# Fitting a helical minibinder to a phage-related protein

The target is a bacterial phage-related protein. Its binding site combines a short strand with a helical surface, where hydrophobic side chains lie among charged ones.

Target sequence: MSYELEYFHPRIQKEIADWPKTIRMDYARLVELLLEFGADLKMPHSKAMGDGLFELRAKGKEGIGRAFFCFMKGKRIVILHTFIKKTQTTPQRELDKARQRMKEVINAKE

Starting binder, 78 residues long: NELFREAGRIGREILKWSRKFRKRAIGLFFIASLFALEAAKTGDEEKRRYYEERARRFVARLKRLMPESEEAARRAAQ

In silico complex, binder last:
Amino acid sequence: MSYELEYFHPRIQKEIADWPKTIRMDYARLVELLLEFGADLKMPHSKAMGDGLFELRAKGKEGIGRAFFCFMKGKRIVILHTFIKKTQTTPQRELDKARQRMKEVINAKE
Amino acid sequence: NELFREAGRIGREILKWSRKFRKRAIGLFFIASLFALEAAKTGDEEKRRYYEERARRFVARLKRLMPESEEAARRAAQ
């Protein structure tokens, strides 16, 4: 049984579509792996950020596209927040936003 | 190209699905479209074949959702 892919908001898809090609296509590759392996996907493809939050790091010539995600019931993966940064470090602000959205998705129950 | 047209047909069909199933299908459709569009744009034959294969795999996933979506809609109507 394969995983399903959801986005917290359609704006996230628009953001990813506007990413530089090399980053965007690496994101697509990583998502394919994530949907295939789910929770079994590990470093370097997926990074655990604690408390059920995970990060995909799509690497390209122009920098690193970050996509925070969580697992939901029924083998669903929800992409919560994305941004591009050239460094490996995740600004606390971006992490806080992803965690807030994760709480919203978990509490929405339906 | 045929892959791109097939993805477009599936995208239009998804819009007719129930909100719940449409939400799930749109994520898969988005990834399929990223691969298909890049296959259409690249001048590198090896990359074109790679992207086309990835897009076909996602299109196949979308096609498998169509029977489930119809069944779920039928149950919701009962």

Every structure and binding change described here is a computational prediction, not an experimental observation.

The binder's second helix lies across the site, from the target's strand at Glu4 to Tyr7 to its helical residues Lys21, Arg24 and Met25. The third helix meets target Met25, Glu32 and Leu35. Each trial mutates the baseline, meaning the best design so far, and is compared with it.

## The second helix across the site

Problem 1: Does Ile31→Trp favour binding or disfavour it?

Solution: It strongly disfavours it in the model. Binder Ile31, in the second helix, nestles against target Leu5, Ala28 and Val31. With tryptophan, the binder has no reliable docked position, which suggests that this hydrophobic patch cannot accommodate the large ring. Isoleucine stays.

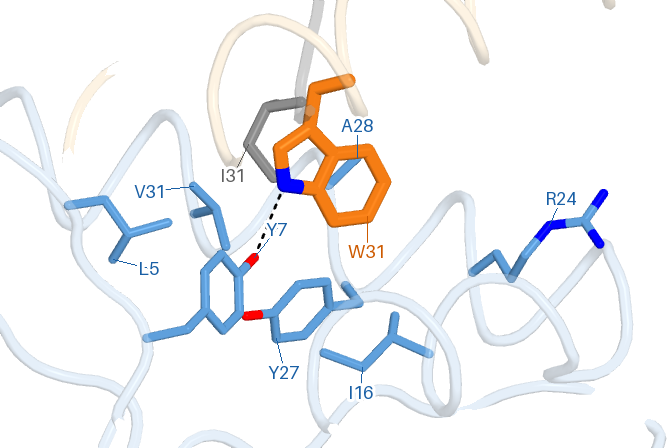
Ile31→Trp, with the old side chain in gray, the new one in orange and target residues, including Leu5, Ala28 and Val31, in blue. These views use one predicted model apiece and draw its polar contacts as dashes; the text counts only contacts that most of the models share.

Problem 2: What would you expect if Glu38→Leu were applied to the binder?

Solution: Expect much weaker binding. Further along the second helix, binder Glu38 rests against target Lys21 and Met25 and forms salt bridges with target Lys21 and Arg24. The leucine variant cannot be placed with confidence, plausibly because a hydrocarbon offers those positive charges no partner. The baseline stands.

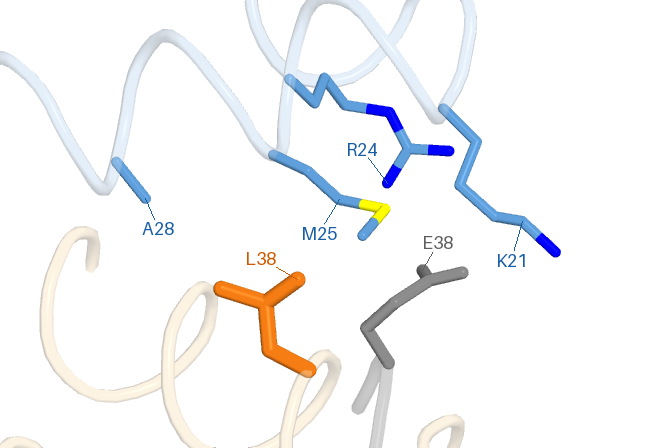
Glu38→Leu beside target Lys21, Arg24, Met25 and Ala28.

Problem 3: Up, down or flat: how does Glu38→Asp affect binding?

Solution: Far down, by prediction. Aspartate keeps the negative charge but is one carbon shorter, and no convincing complex emerges. Taken with the leucine result, this suggests that pairing with target Lys21 and Arg24 takes reach as well as charge. Glutamate stays.

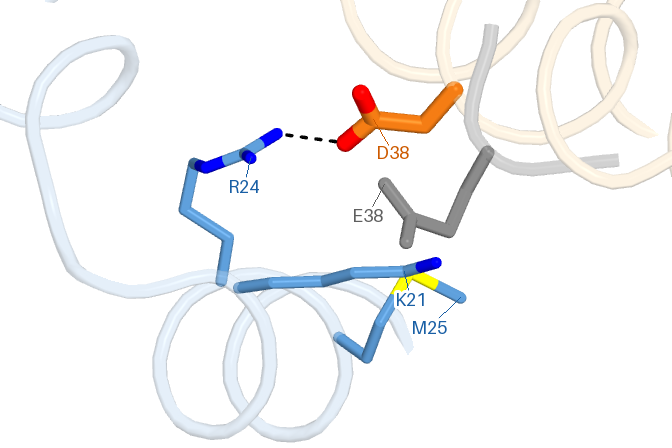
Glu38→Asp with target Lys21, Arg24 and Met25.

Problem 4: Does Arg24→Phe + Glu38→Lys tend to improve or spoil binding?

Solution: It is predicted to spoil it badly. Binder Arg24, also in the second helix, forms salt bridges with target Glu4 and Glu6, though it lies near the target's positive Arg76. Phenylalanine cannot make such bridges, while lysine at binder position 38 would face a positive patch. The binding mode becomes uncertain, and either mutation could be responsible. Neither is kept.

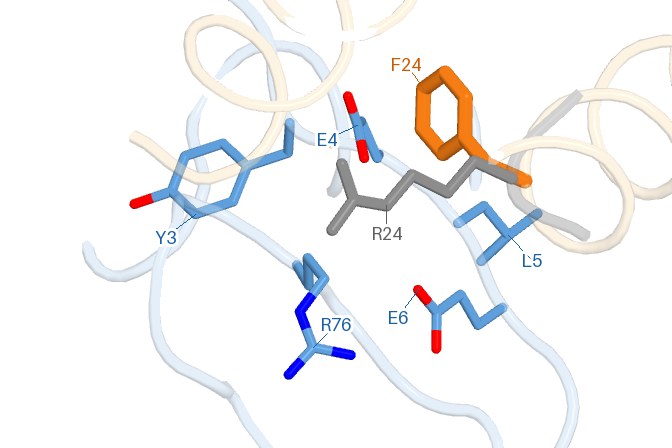
Arg24→Phe, overlaid on the baseline's pose, near target Glu4, Glu6 and Arg76.

Problem 5: Is binding favoured or disfavoured by Phe30→Met?

Solution: Heavily disfavoured, the model says. From the second helix, binder Phe30 spans target Tyr7 on the strand and the helical Gln13, Ile16 and Ala17. Methionine retains only Gln13 and Ile16, and a new contact between binder Ile31 and target Tyr27 does not compensate. A broad, rigid ring probably covers this junction better than a flexible chain. Phenylalanine stays.

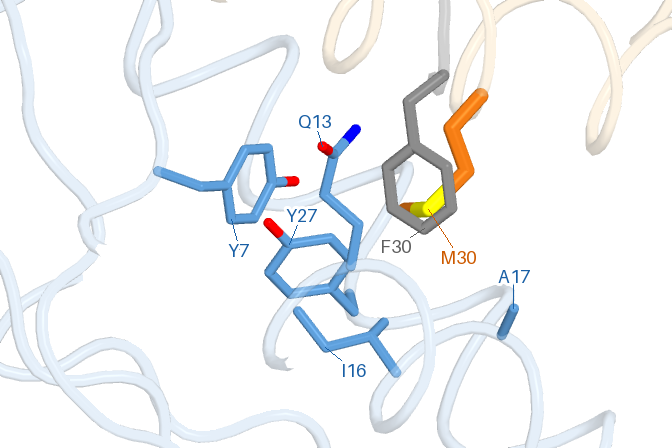
Phe30→Met among target Tyr7, Gln13, Ile16 and Ala17.

Problem 6: What should we expect from Gly27→Val?

Solution: Expect roughly unchanged binding. Binder Gly27, in the second helix, only grazes target Leu5 and Tyr7, whereas valine presses against both and Glu6. Its neighbours shift, however: binder Phe30 loses target Tyr7, binder Ile31 trades target Leu5 for Tyr27, and binder Leu34 trades target Arg24 for Met25. Gains and losses may cancel, and the baseline stands.

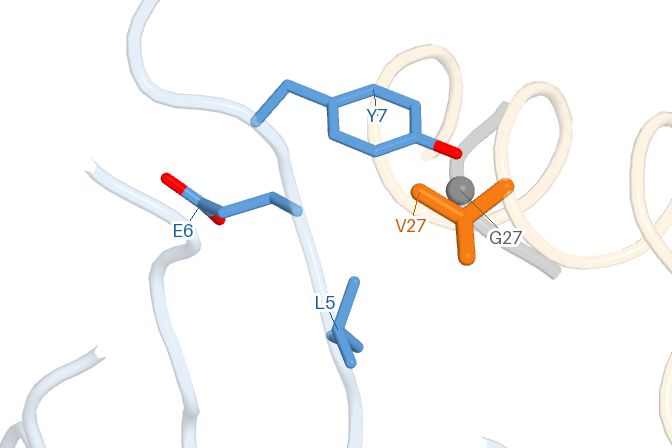
Gly27→Val next to target Leu5, Glu6 and Tyr7.

## The target helix around Met25 and Glu32

Problem 7: Does Arg57→Glu send binding up or down, or leave it flat?

Solution: Flat, as computed. Binder Arg57, in the third helix, hardly reaches target Glu32, and the same is true of glutamate, which may be why reversing the charge matters so little. Binder Ile31 loses contact with target Ala28 at no evident cost. The mutation is not kept.

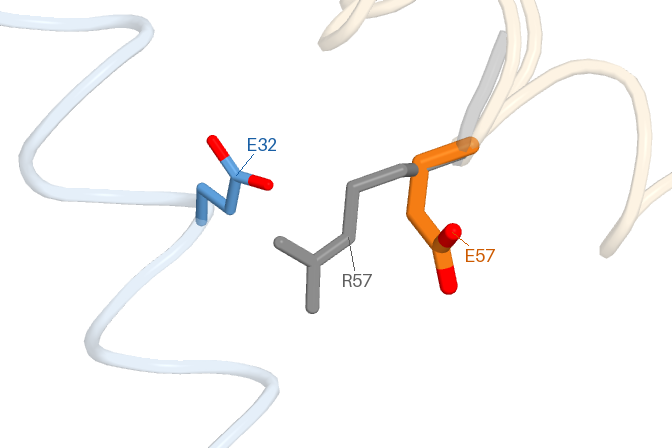
Arg57→Glu with target Glu32.

Problem 8: Would Tyr51→Ile tend to improve binding or spoil it?

Solution: It tends to spoil it in the model. Binder Tyr51 reaches from the third helix to target Met25, while the shorter isoleucine makes no lasting target contact. Binder Glu38 also loses its salt bridge to target Arg24. These losses seem to outweigh new packing between binder Arg54 and target Glu32. Tyrosine stays.

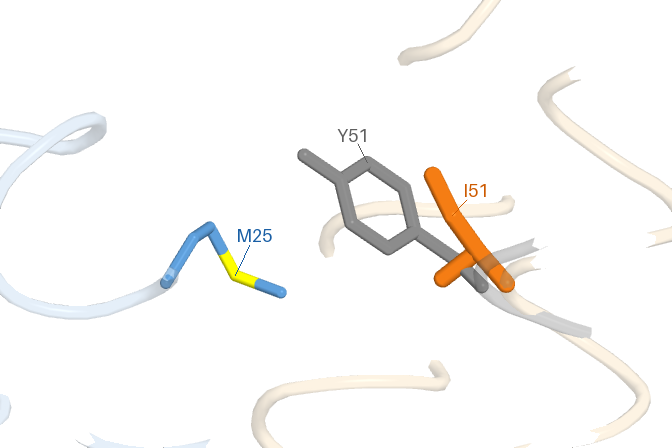
Tyr51→Ile with target Met25.

Problem 9: Does Phe35→Trp favour or disfavour binding?

Solution: It disfavours predicted binding. Binder Phe35, in the second helix, covers target Met25 and Ala28. Tryptophan keeps both and adds target Arg29, and binder Ile31 gains target Tyr27, but binder Tyr51 comes away from Met25. The larger ring may displace a useful neighbour, so extra contact need not mean a better fit. Phenylalanine stays.

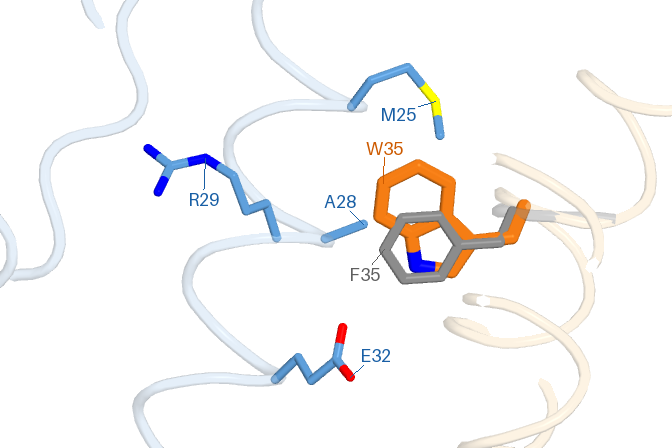
Phe35→Trp beside target Met25, Ala28, Arg29 and Glu32.

## The target strand and the neighbouring helix

Problem 10: What would you expect if the binder carried Gly27→Pro?

Solution: Expect stronger binding, probably. Proline sits against target Leu5, Glu6 and Tyr7, on the strand that glycine merely brushed. Its neighbours shift just as they do with valine, and binder Arg54 additionally packs against target Glu32. Since valine reaches the same strand residues without benefit, filling the space cannot be the whole explanation. Proline's compact ring or its constraint on the backbone may seat the helix better. This variant becomes the baseline.

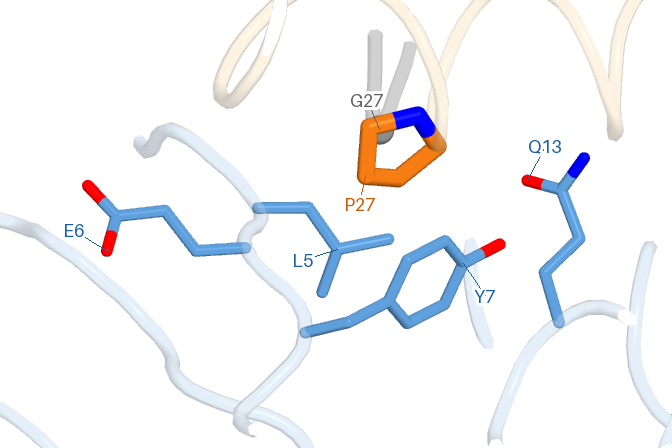
Gly27→Pro with target Leu5, Glu6, Tyr7 and Gln13.

Problem 11: Up, down or flat: where does Phe35→Arg + Phe58→Tyr take binding?

Solution: Sharply down, in the prediction. In the baseline, binder Phe35 lies on target Met25 and Ala28, and binder Phe58, in the third helix, on target Glu32 and Leu35. The variant finds no dependable placement. A charge on a hydrophobic patch could be at fault, as could the added hydroxyl, and this trial cannot separate them. Neither is kept.

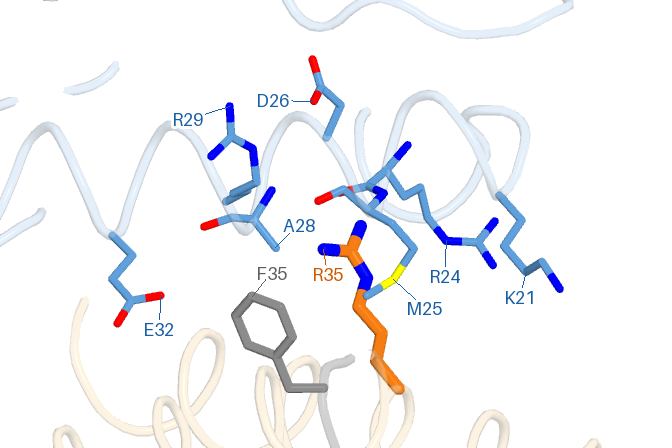
Phe35→Arg, overlaid on the baseline's pose, near target Met25, Ala28 and Arg29.

## The interface and its surrounding scaffold

Problem 12: Is Asn1→Ser + Pro67→Ala likely to improve or spoil binding?

Solution: It is predicted to improve it. Binder position 1 is in a terminal loop and position 67 in the third helix. Neither has a persistent target contact before or after, so contacts do not explain the gain. Alanine may make the helix more regular, but neither mutation is tested alone. Both enter the baseline.

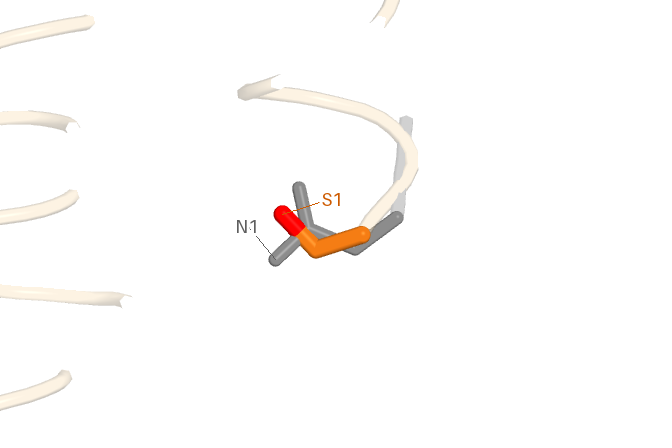
Asn1→Ser, with no target residue close enough to draw.

Problem 13: Does Arg24→Glu + Phe58→Gly favour binding or disfavour it?

Solution: It greatly disfavours modelled binding. Glutamate at binder position 24 still touches target Glu4, but a salt bridge becomes a meeting of like charges. Glycine gives up the packing of binder Phe58 against target Glu32 and Leu35. Binder Arg61 also loses its hydrogen bond to the backbone of target Tyr3, although binder Leu28 picks up target Leu35. Both mutations plausibly hurt, in unknown shares, and the baseline stands.

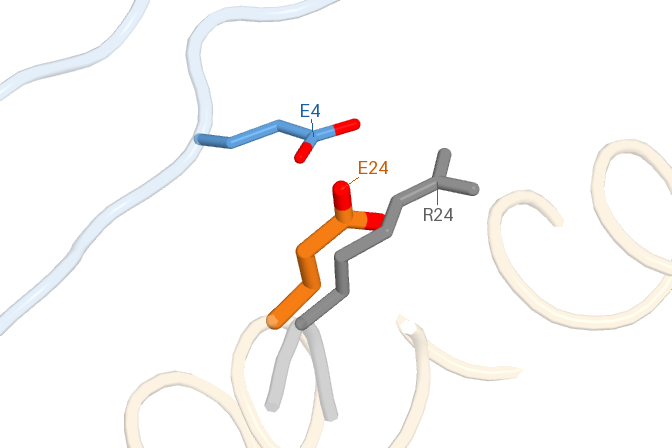
Arg24→Glu beside target Glu4.

Problem 14: What would you expect of Ala7→Met?

Solution: Expect binding to strengthen. Binder position 7 lies in the first helix, where neither side chain steadily engages the target, so the contacts offer no explanation. The longer methionine might improve packing within the binder itself. It joins the baseline.

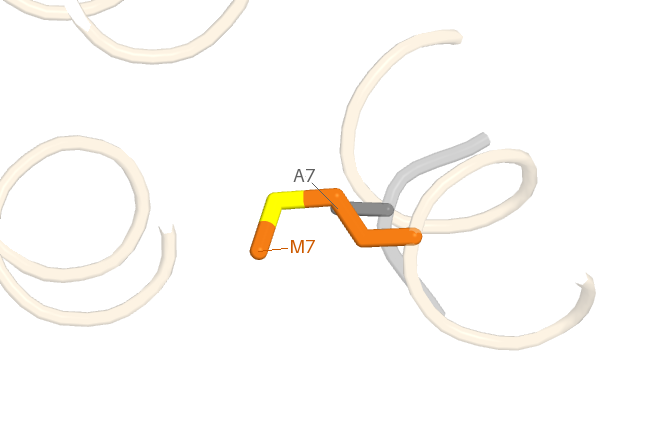
Ala7→Met, with no target residue near enough to show.

Problem 15: Up, down or flat: what does Tyr50→Asp do to binding?

Solution: Flat, according to the model. Binder Tyr50, in the third helix, only skims target Arg29, and aspartate has no consistent target partner. Binder Ile31 gains target Leu5 and binder Leu34 gains target Ala28, with no net benefit. Unlike its neighbour Tyr51, this tyrosine appears to contribute little. The baseline is unchanged.

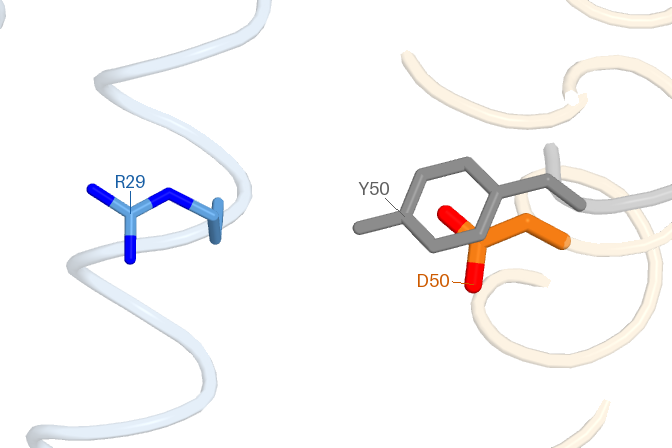
Tyr50→Asp with target Arg29.

Problem 16: On the present baseline, does Ile31→Trp tend to improve or spoil binding?

Solution: It spoils predicted binding severely. Binder Ile31 now rests on target Ala28 and Val31, and tryptophan again leaves the complex without a trustworthy arrangement. The same result in two backgrounds supports the idea that space here is limited. Isoleucine stays.

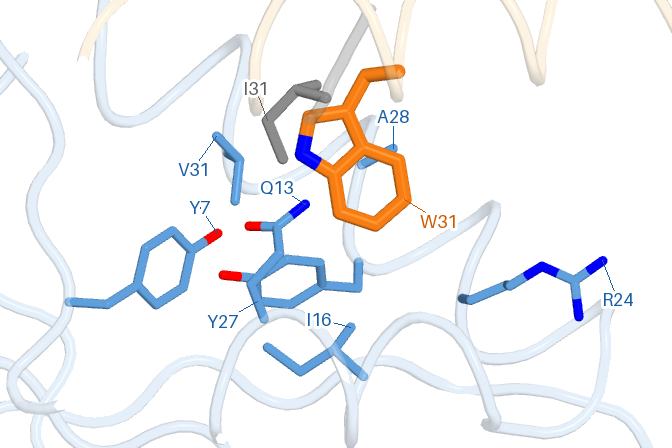
Ile31→Trp among target residues including Tyr27, Ala28 and Val31.

Problem 17: Is binding favoured or disfavoured by Ile26→Glu?

Solution: Neither, it seems from the prediction. At this second-helix position, both side chains make only glancing contact with target Gln13, so the new charge is probably free to face water. Binder Arg24 loses its packing against target Glu4 but keeps the salt bridge. The mutation is not carried forward.

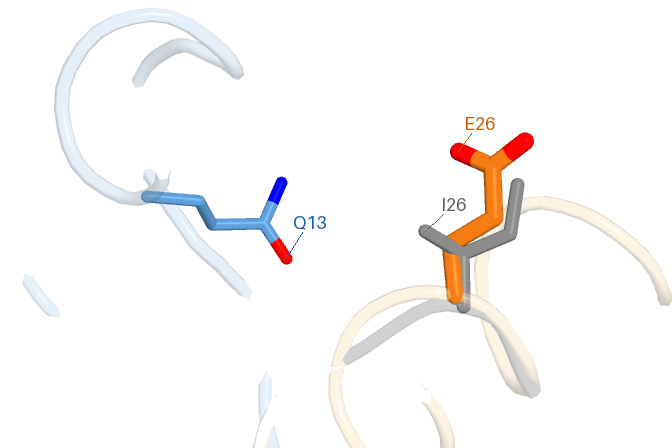
Ile26→Glu near target Gln13.

## The whole interface

The best design carries Asn1→Ser + Ala7→Met + Gly27→Pro + Pro67→Ala. It is predicted to bind far better than the start, with a confidently modelled interface.

Final sequence: SELFREMGRIGREILKWSRKFRKRAIPLFFIASLFALEAAKTGDEEKRRYYEERARRFVARLKRLMAESEEAARRAAQ

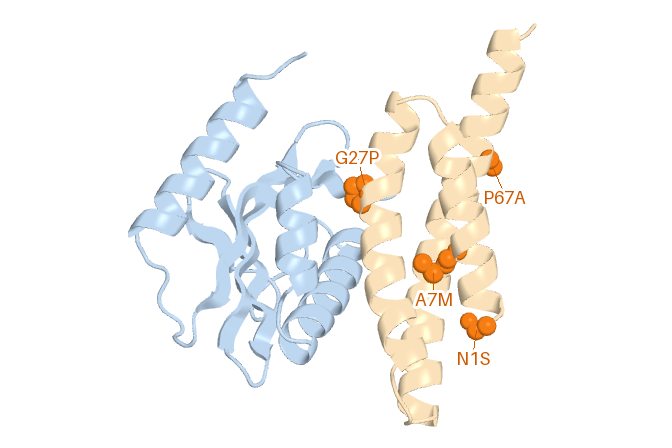
The final complex, with the target in pale blue, the binder in pale orange and side chains that differ from the start as orange spheres.

The predictions favour a closely fitted hydrophobic centre on the binder's second helix: Pro27 against target Leu5 and Tyr7, aromatic Phe30 between strand and helix, compact Ile31 on target Ala28 and Val31, and Phe35 over target Met25 and Ala28. From the third helix, they favour Tyr51 reaching target Met25. Binder Phe58 covers target Glu32 and Leu35, though its importance is suggested only by paired mutations.

Around that centre, they favour complementary charges. The clearest case is binder Glu38, an acid long enough to reach the target's Lys21 and Arg24. Binder Arg24 opposite target Glu4 fits the same pattern, again on paired evidence. Binder positions 26, 50 and 57 each tolerate an acid, and away from the interface the model prefers Met7 and the combination of Ser1 and Ala67.

In the binder, the predictions argue against tryptophan at 31 or 35, giving up the rings at 30 or 51, shortening or neutralising the acid at 38, and replacing established salt bridges with like charges.